# Side-chain swaps in a nanobody against an ArpU family regulator

The target is an ArpU family transcriptional regulator from Ligilactobacillus saerimneri.

Target sequence: MGILGFRQVDQKATAKKVRKFFDDDFMLCVRKMNRRPQDLKSPQYDPQPKGNTIGNSSEEAIIEHIDLEEVYRAVAVAIRNCSRRSNLILVGRYLDGIPDSIMQERLGLEHTHYGESKNWALNEFADRVQAQLPSLDLHVYK

Starting nanobody, numbered sequentially like the target: QVQLVESGGGLVQVGGSLRLSCVVSGSTSSRDLIGWYRQAPGKRREMVADIDDIGQTMYAGSVKGRFTISRDNAKKTSYLQMNNVKPEDTGVYYCRLLDYDSYWGQGTQVTVSS

Structure prediction before any mutation:
Amino acid sequence: MGILGFRQVDQKATAKKVRKFFDDDFMLCVRKMNRRPQDLKSPQYDPQPKGNTIGNSSEEAIIEHIDLEEVYRAVAVAIRNCSRRSNLILVGRYLDGIPDSIMQERLGLEHTHYGESKNWALNEFADRVQAQLPSLDLHVYK
Amino acid sequence: QVQLVESGGGLVQVGGSLRLSCVVSGSTSSRDLIGWYRQAPGKRREMVADIDDIGQTMYAGSVKGRFTISRDNAKKTSYLQMNNVKPEDTGVYYCRLLDYDSYWGQGTQVTVSS
Repeated sequence: MGILGFRQVDQKATAKKVRKFFDDDFMLCVRKMNRRPQDLKSPQYDPQPKGNTIGNSSEEAIIEHIDLEEVYRAVAVAIRNCSRRSNLILVGRYLDGIPDSIMQERLGLEHTHYGESKNWALNEFADRVQAQLPSLDLHVYK
Repeated sequence: QVQLVESGGGLVQVGGSLRLSCVVSGSTSSRDLIGWYRQAPGKRREMVADIDDIGQTMYAGSVKGRFTISRDNAKKTSYLQMNNVKPEDTGVYYCRLLDYDSYWGQGTQVTVSS
């Protein structure tokens, strides 16, 4: 329990839920938008202004697309705002599809330290993605 | 054309201290991961410590509590303070800067005399 009164998080369980999110829900999201995970790296999801979001119109068909776009944007912003170590892990593993063994070699970390860094990255992502889209809470609480 | 130059290596007695420096030139990124790695003869290169753009650090278990990594962004320099050195700390120490590309220095030899 921190001074700000936030609920206690089971970090290991949260990391597991975030991994499942990337493997299942996010992959489905990008497929339904006719995109790829790598497309989050494109300049259009850079923090620079690009104009209004998709779905500013009142059409009902666009309402479902807006929801997917909000998830996609929240993921993009959350990954971008992570610390550099977390960002490198998340981009490599979940956007570029690089296996953990190769990511471990790339970072030069022994097995246990790579696992700790990845767990940290997944928990940081959970915090940041919820800040971007409060309905997307990937935490598992104690 | 990013360049990393290590300095401060040399001979140090067991239990002594040594500070390594890594000066980065040519980089304009403020969102980098700066690390120190070492390689002993006949062994693989291993991470010693790293520090990211917001100051979060990580240490190998073998050096935790003895080594301290820091960075001075104004001087574009990373430091590795090595205290209470052991014979196992002998090796070539490399500075690394990881952005989307990985850049390595030439390395600096640290030799711990028993």

All structures and changes in binding described here are computed predictions rather than experimental observations.

## Aspartate 99 to glutamine

Swapping aspartate 99 to glutamine in the nanobody's CDR3 is predicted to destabilize the complex. Asp99 forms a salt bridge with the target's Arg84, whereas the variant cannot be placed reliably on the target. A neutral amide is probably a poor substitute for that charge.

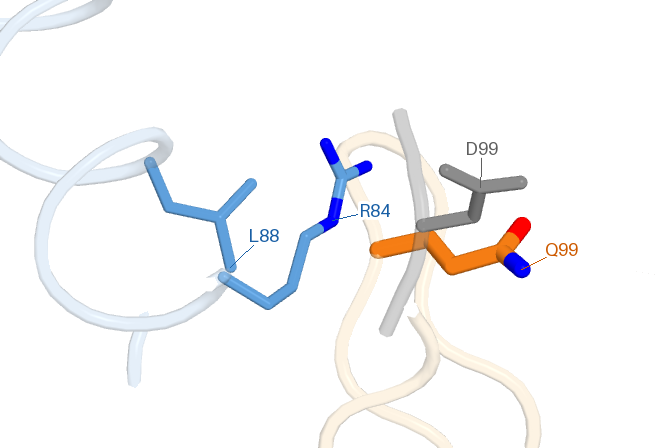
Aspartate 99 (gray) to glutamine (orange), with the target's Arg84 and Leu88 (blue). Here and below, any dashes link polar atoms that lie close in one sampled model; the description keeps to bonds found in a majority of the models.

## Tyrosine 100 to arginine

Changing neighboring tyrosine 100 to arginine is also predicted to destabilize the complex. The tyrosine ring rests against target Arg84, and the variant's position is uncertain, perhaps because the two arginines would repel each other.

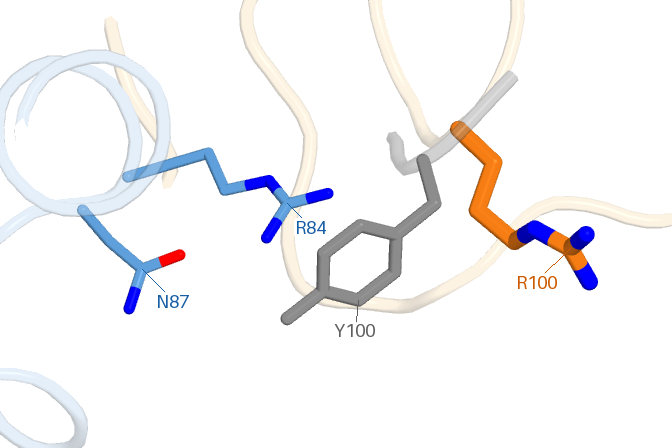
Tyrosine 100 to arginine, beside target Arg84 and Asn87.

## Aspartate 53 to serine

In CDR2, aspartate 53 to serine is predicted to destabilize the complex greatly. Asp53 hydrogen-bonds to the backbone of target Arg84, which the shorter serine may fail to reach. No dependable arrangement emerges for the variant.

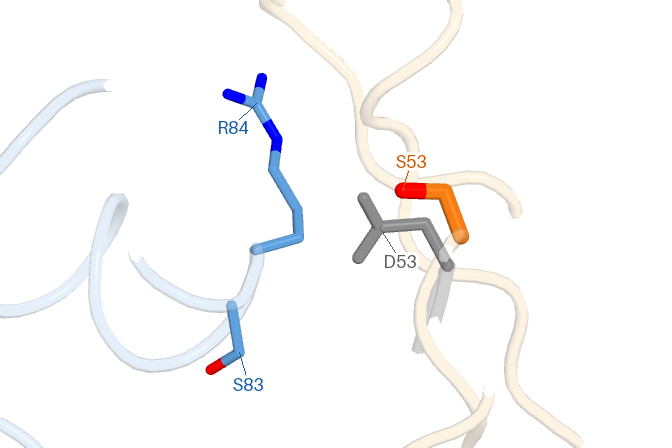
Aspartate 53 to serine, with target Ser83 and Arg84.

## Glutamine 56 to lysine

The CDR2 swap of glutamine 56 to lysine is predicted to stabilize the complex. Both residues hydrogen-bond through their backbone to target Arg85 and lie against target Trp120. Glutamine's hydrogen bond to Trp120 disappears, while binder Asp53 gains contact with target Arg84. Covering the tryptophan ring may therefore matter more than hydrogen-bonding to it. This variant becomes the template for subsequent swaps.

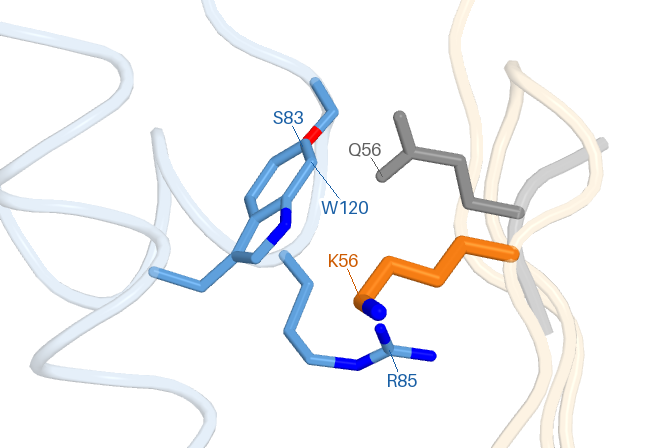
Glutamine 56 to lysine, with target Ser83, Arg85 and Trp120.

## Arginine 96 to methionine

Changing arginine 96 to methionine in CDR3 brings a large predicted destabilization. Arg96 hydrogen-bonds to the backbone of target Arg106. Methionine's side chain cannot donate such a bond, which may explain why the variant finds no well-defined position.

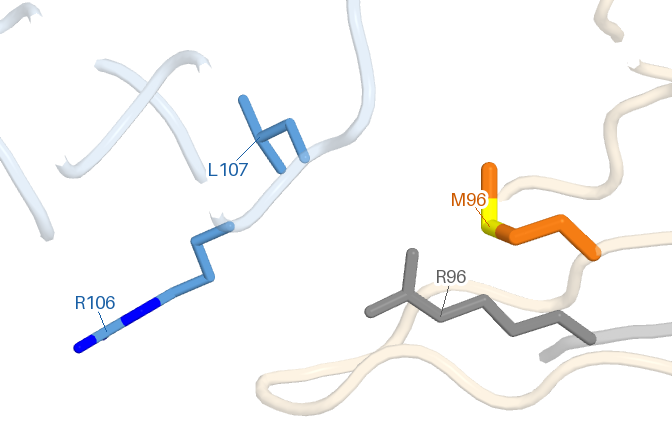
Arginine 96 to methionine, near target Arg106 and Leu107.

## Tyrosine 59 to arginine

Swapping tyrosine 59 to arginine in CDR2 leaves predicted stability essentially unchanged, and the template keeps its tyrosine. Either residue hydrogen-bonds to target His113 through its own backbone, so the side chain plausibly matters little.

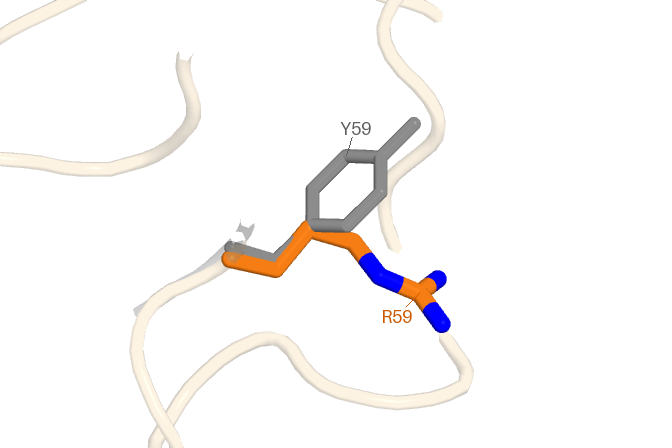
Tyrosine 59 to arginine, with no target residue close enough to draw.

## Lysine 56 to serine

The swap of lysine 56 to serine is predicted to destabilize the complex. Serine keeps the backbone bond to target Arg85 and adds a side-chain bond to it, but gives up the contact with target Trp120. Binder Tyr59 also loses its bond to target His113. Binder Leu33, Met58 and Tyr100 gain contacts with target Leu88, Leu109 and Asn87, respectively, yet these apparently fail to compensate.

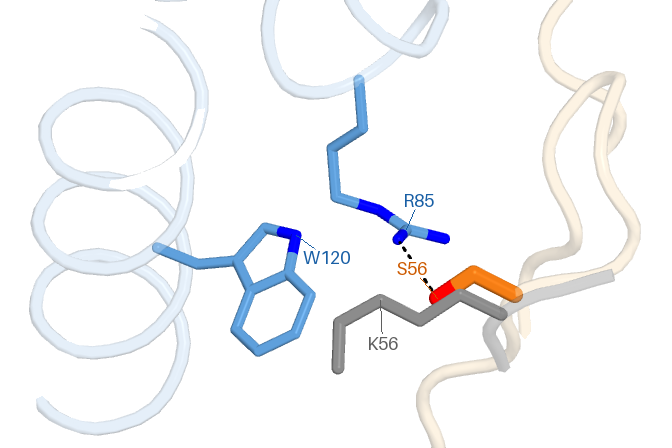
Lysine 56 to serine, with target Arg85 and Trp120.

## Lysine 56 to aspartate

At the same position, lysine 56 to aspartate is predicted to destabilize the complex severely. The variant has no trustworthy placement. Aspartate, like serine, is probably too short to cover target Trp120, and its carboxylate may be costly to bury beside the ring.

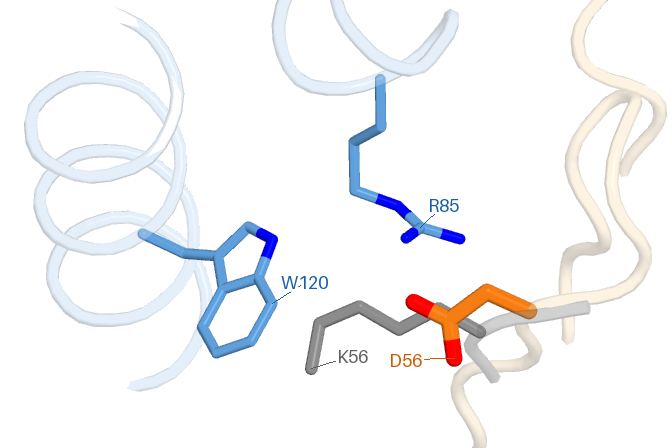
Lysine 56 to aspartate, with target Arg85 and Trp120.

## Arginine 31 to isoleucine

In CDR1, arginine 31 to isoleucine is predicted to destabilize the complex. Arg31 hydrogen-bonds to the backbone of target Arg80 and Cys82, whereas nonpolar isoleucine makes no lasting contact. Binder Asp32 settles against target Arg84, seemingly too little to offset the loss.

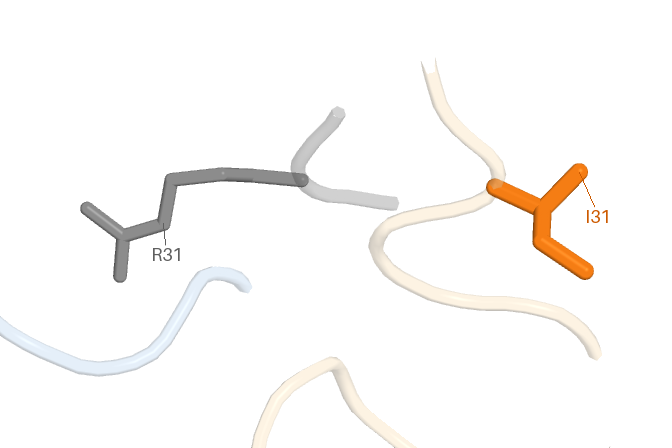
Arginine 31 to isoleucine, with the old binder superimposed on the new pose and no target residue near enough to draw.

## Aspartate 52 to lysine

Reversing a CDR2 charge, aspartate 52 to lysine, is predicted to destabilize the complex sharply. The swap removes a salt bridge to target Arg85 and leaves the binding geometry uncertain. Repulsion between lysine and that arginine is a likely contributor.

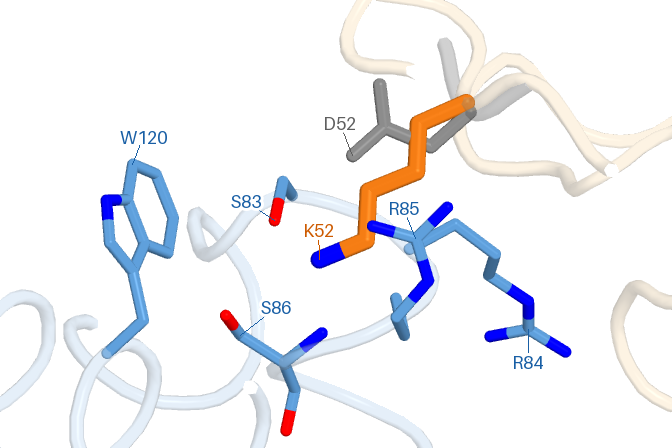
Aspartate 52 to lysine, superimposed on the earlier design's pose, with target residues including Arg84, Arg85 and Trp120.

## Leucine 33 to glutamine

For leucine 33 to glutamine in CDR1, the prediction is strong destabilization. Leu33 nestles against target Arg84 and Arg85, while the variant cannot be positioned with confidence. Arginines have nonpolar stems, which may suit leucine better than a polar amide.

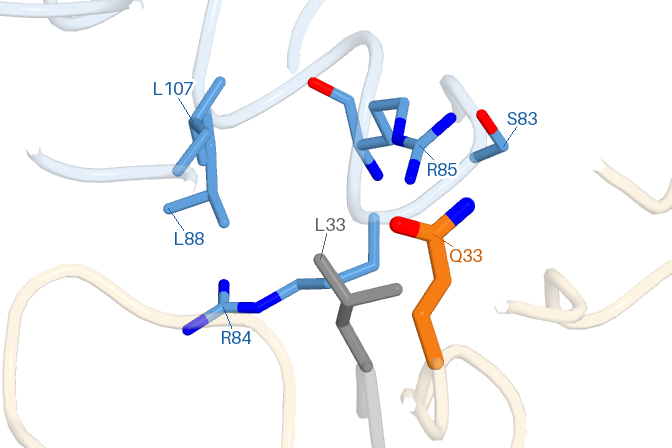
Leucine 33 to glutamine, among target residues including Arg84, Arg85 and Leu88.

## Isoleucine 54 to asparagine

Swapping isoleucine 54 to asparagine in CDR2 is predicted to destabilize the complex greatly. Ile54 sits against target Ser83, and no reliable arrangement is found with asparagine. The site appears to favor nonpolar bulk, even beside a polar serine.

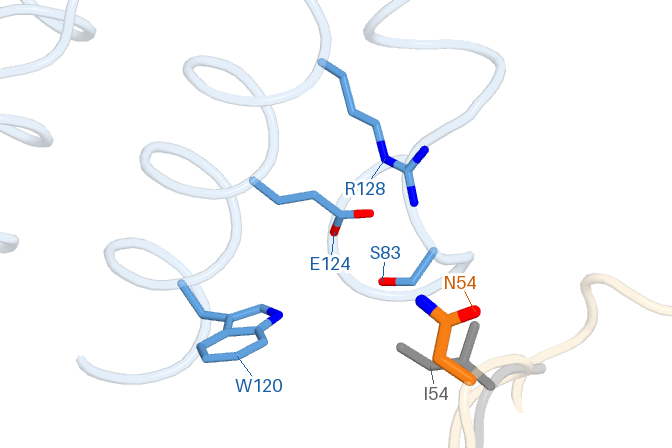
Isoleucine 54 to asparagine, with target Ser83, Trp120, Glu124 and Arg128.

## Aspartate 32 to tyrosine

Changing aspartate 32 to tyrosine in CDR1 is predicted to stabilize the complex greatly. Both residues only graze target Arg84, so direct contact does not explain the gain. Elsewhere, the backbone of binder Arg31 gains a hydrogen bond to Arg84, and binder Leu33 and Met58 meet target Leu88 and Leu109, respectively, although binder Tyr59 loses its bond to target His113. Tyrosine may act indirectly, by changing how the loop sits. This variant, which retains Lys56, becomes the template.

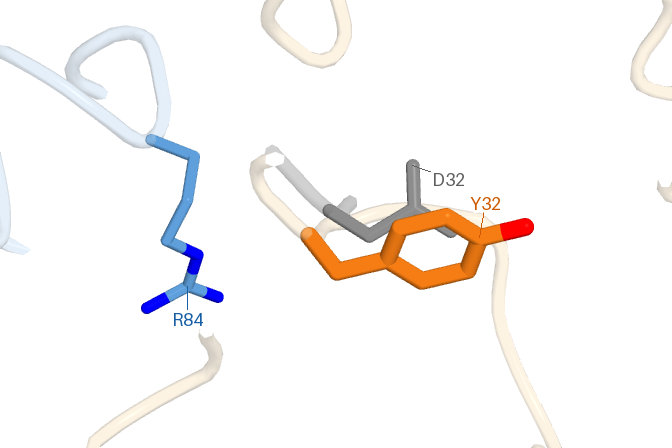
Aspartate 32 to tyrosine, beside target Arg84.

## Aspartate 50 to phenylalanine

The CDR2 swap of aspartate 50 to phenylalanine is predicted to destabilize the complex. It trades a salt bridge with target Arg85 for nonpolar contact with target Leu109. Binder Leu33, Tyr37 and Met47 gain contacts, but binder Arg31, Lys56 and Tyr100 lose hydrogen bonds. The new packing seems worth less than the polar interactions it displaces.

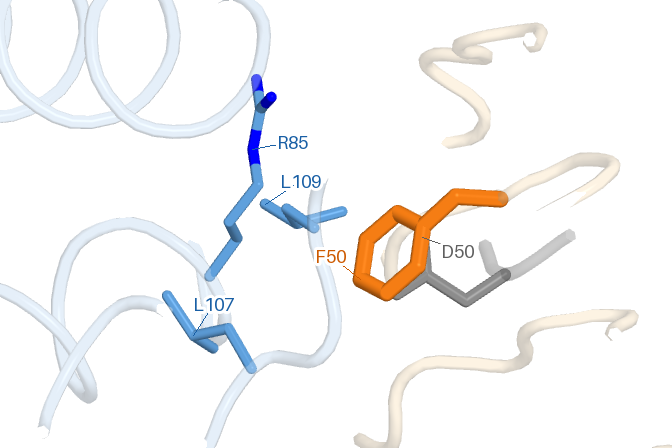
Aspartate 50 to phenylalanine, with target Arg85, Leu107 and Leu109.

## Aspartate 50 to tyrosine

With aspartate 50 to tyrosine, the predicted destabilization is large. Tyrosine touches target Leu109 and hydrogen-bonds to the backbone of target Leu107, but the salt bridge is again lost. Among other shifts, binder Leu33 moves from target Leu88 to Arg84. Together, the aromatic variants suggest that this position needs its charge.

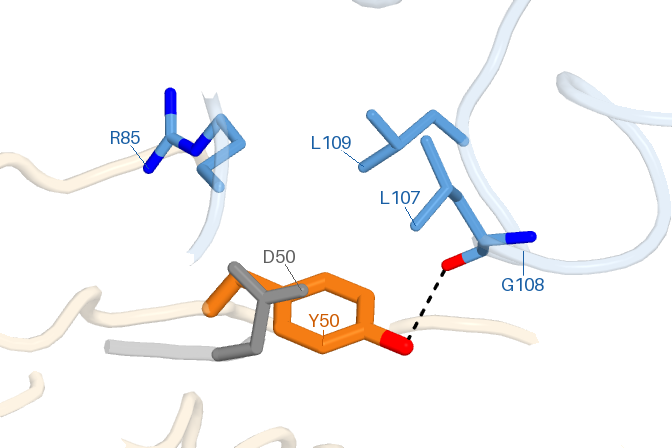
Aspartate 50 to tyrosine, with target Arg85, Leu107, Gly108 and Leu109.

## Isoleucine 54 to proline

Changing isoleucine 54 to proline is predicted to destabilize the complex. Proline preserves the contact with target Ser83, so the contacts leave this outcome unexplained. Its ring may constrain CDR2 unfavorably or fill the space less well.

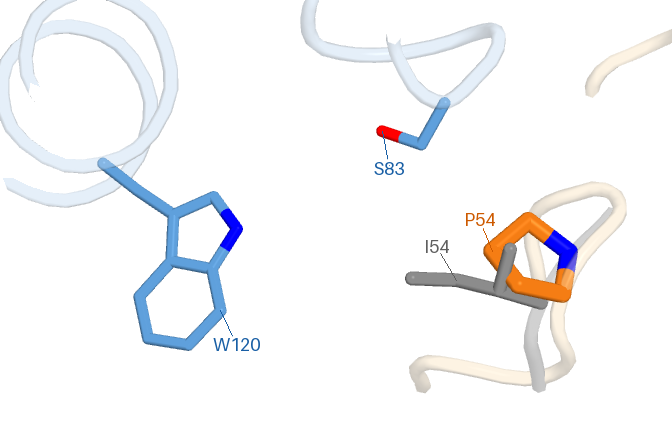
Isoleucine 54 to proline, near target Ser83 and Trp120.

## Isoleucine 51 to aspartate

Swapping isoleucine 51 to aspartate in CDR2 is predicted to destabilize the complex severely. Ile51 only brushes target Arg85, and aspartate makes no persistent contact. Binder Asp52 gains contact with target Ser83, but binder Arg31 loses its backbone bond to target Arg84, binder Leu33 leaves target Leu88, and binder Glu46 approaches the like-charged target Glu110. These scattered changes suggest that Ile51 supports the loop from within.

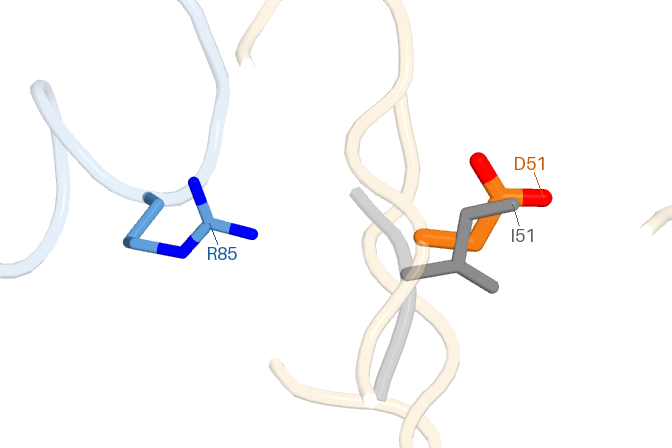
Isoleucine 51 to aspartate, beside target Arg85.

## Glutamine 56 to lysine with aspartate 32 to tyrosine

The best design overall carries these two swaps, which together are predicted to stabilize the complex greatly relative to the start. Its interface is modeled with confidence.

Final sequence: QVQLVESGGGLVQVGGSLRLSCVVSGSTSSRYLIGWYRQAPGKRREMVADIDDIGKTMYAGSVKGRFTISRDNAKKTSYLQMNNVKPEDTGVYYCRLLDYDSYWGQGTQVTVSS

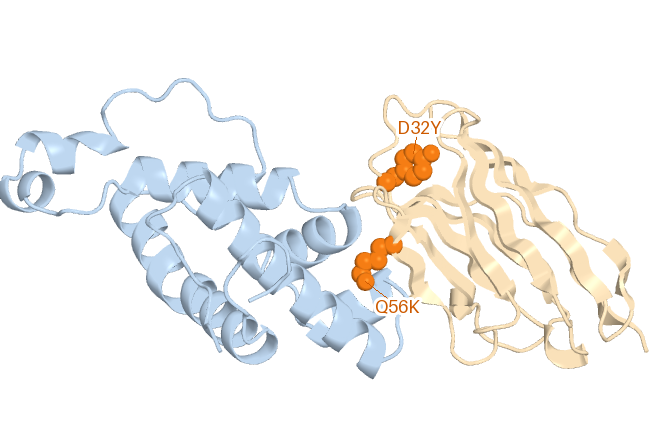
The final complex, with the target pale blue, the binder pale orange and the changed side chains, Tyr32 and Lys56, as orange spheres.

The predictions favor a binder organized around the target's Arg84 and Arg85. Binder Asp50 and Asp52 pair with Arg85, Asp99 pairs with Arg84, and Asp53 bonds to the Arg84 backbone. The binder's own Arg31 and Arg96 supply long hydrogen-bond donors that reach the target's backbone.

Around this polar core, the preferred binder residues are nonpolar Leu33 and Ile54, aromatic Tyr100, and a long Lys56 against target Trp120. Tyr32 and Ile51 are favored despite little direct contact, while position 59 tolerates arginine. The predictions argue against removing or reversing the charges that engage the target's arginines, shortening residue 56, making positions 33, 51 or 54 polar, or placing proline at 54.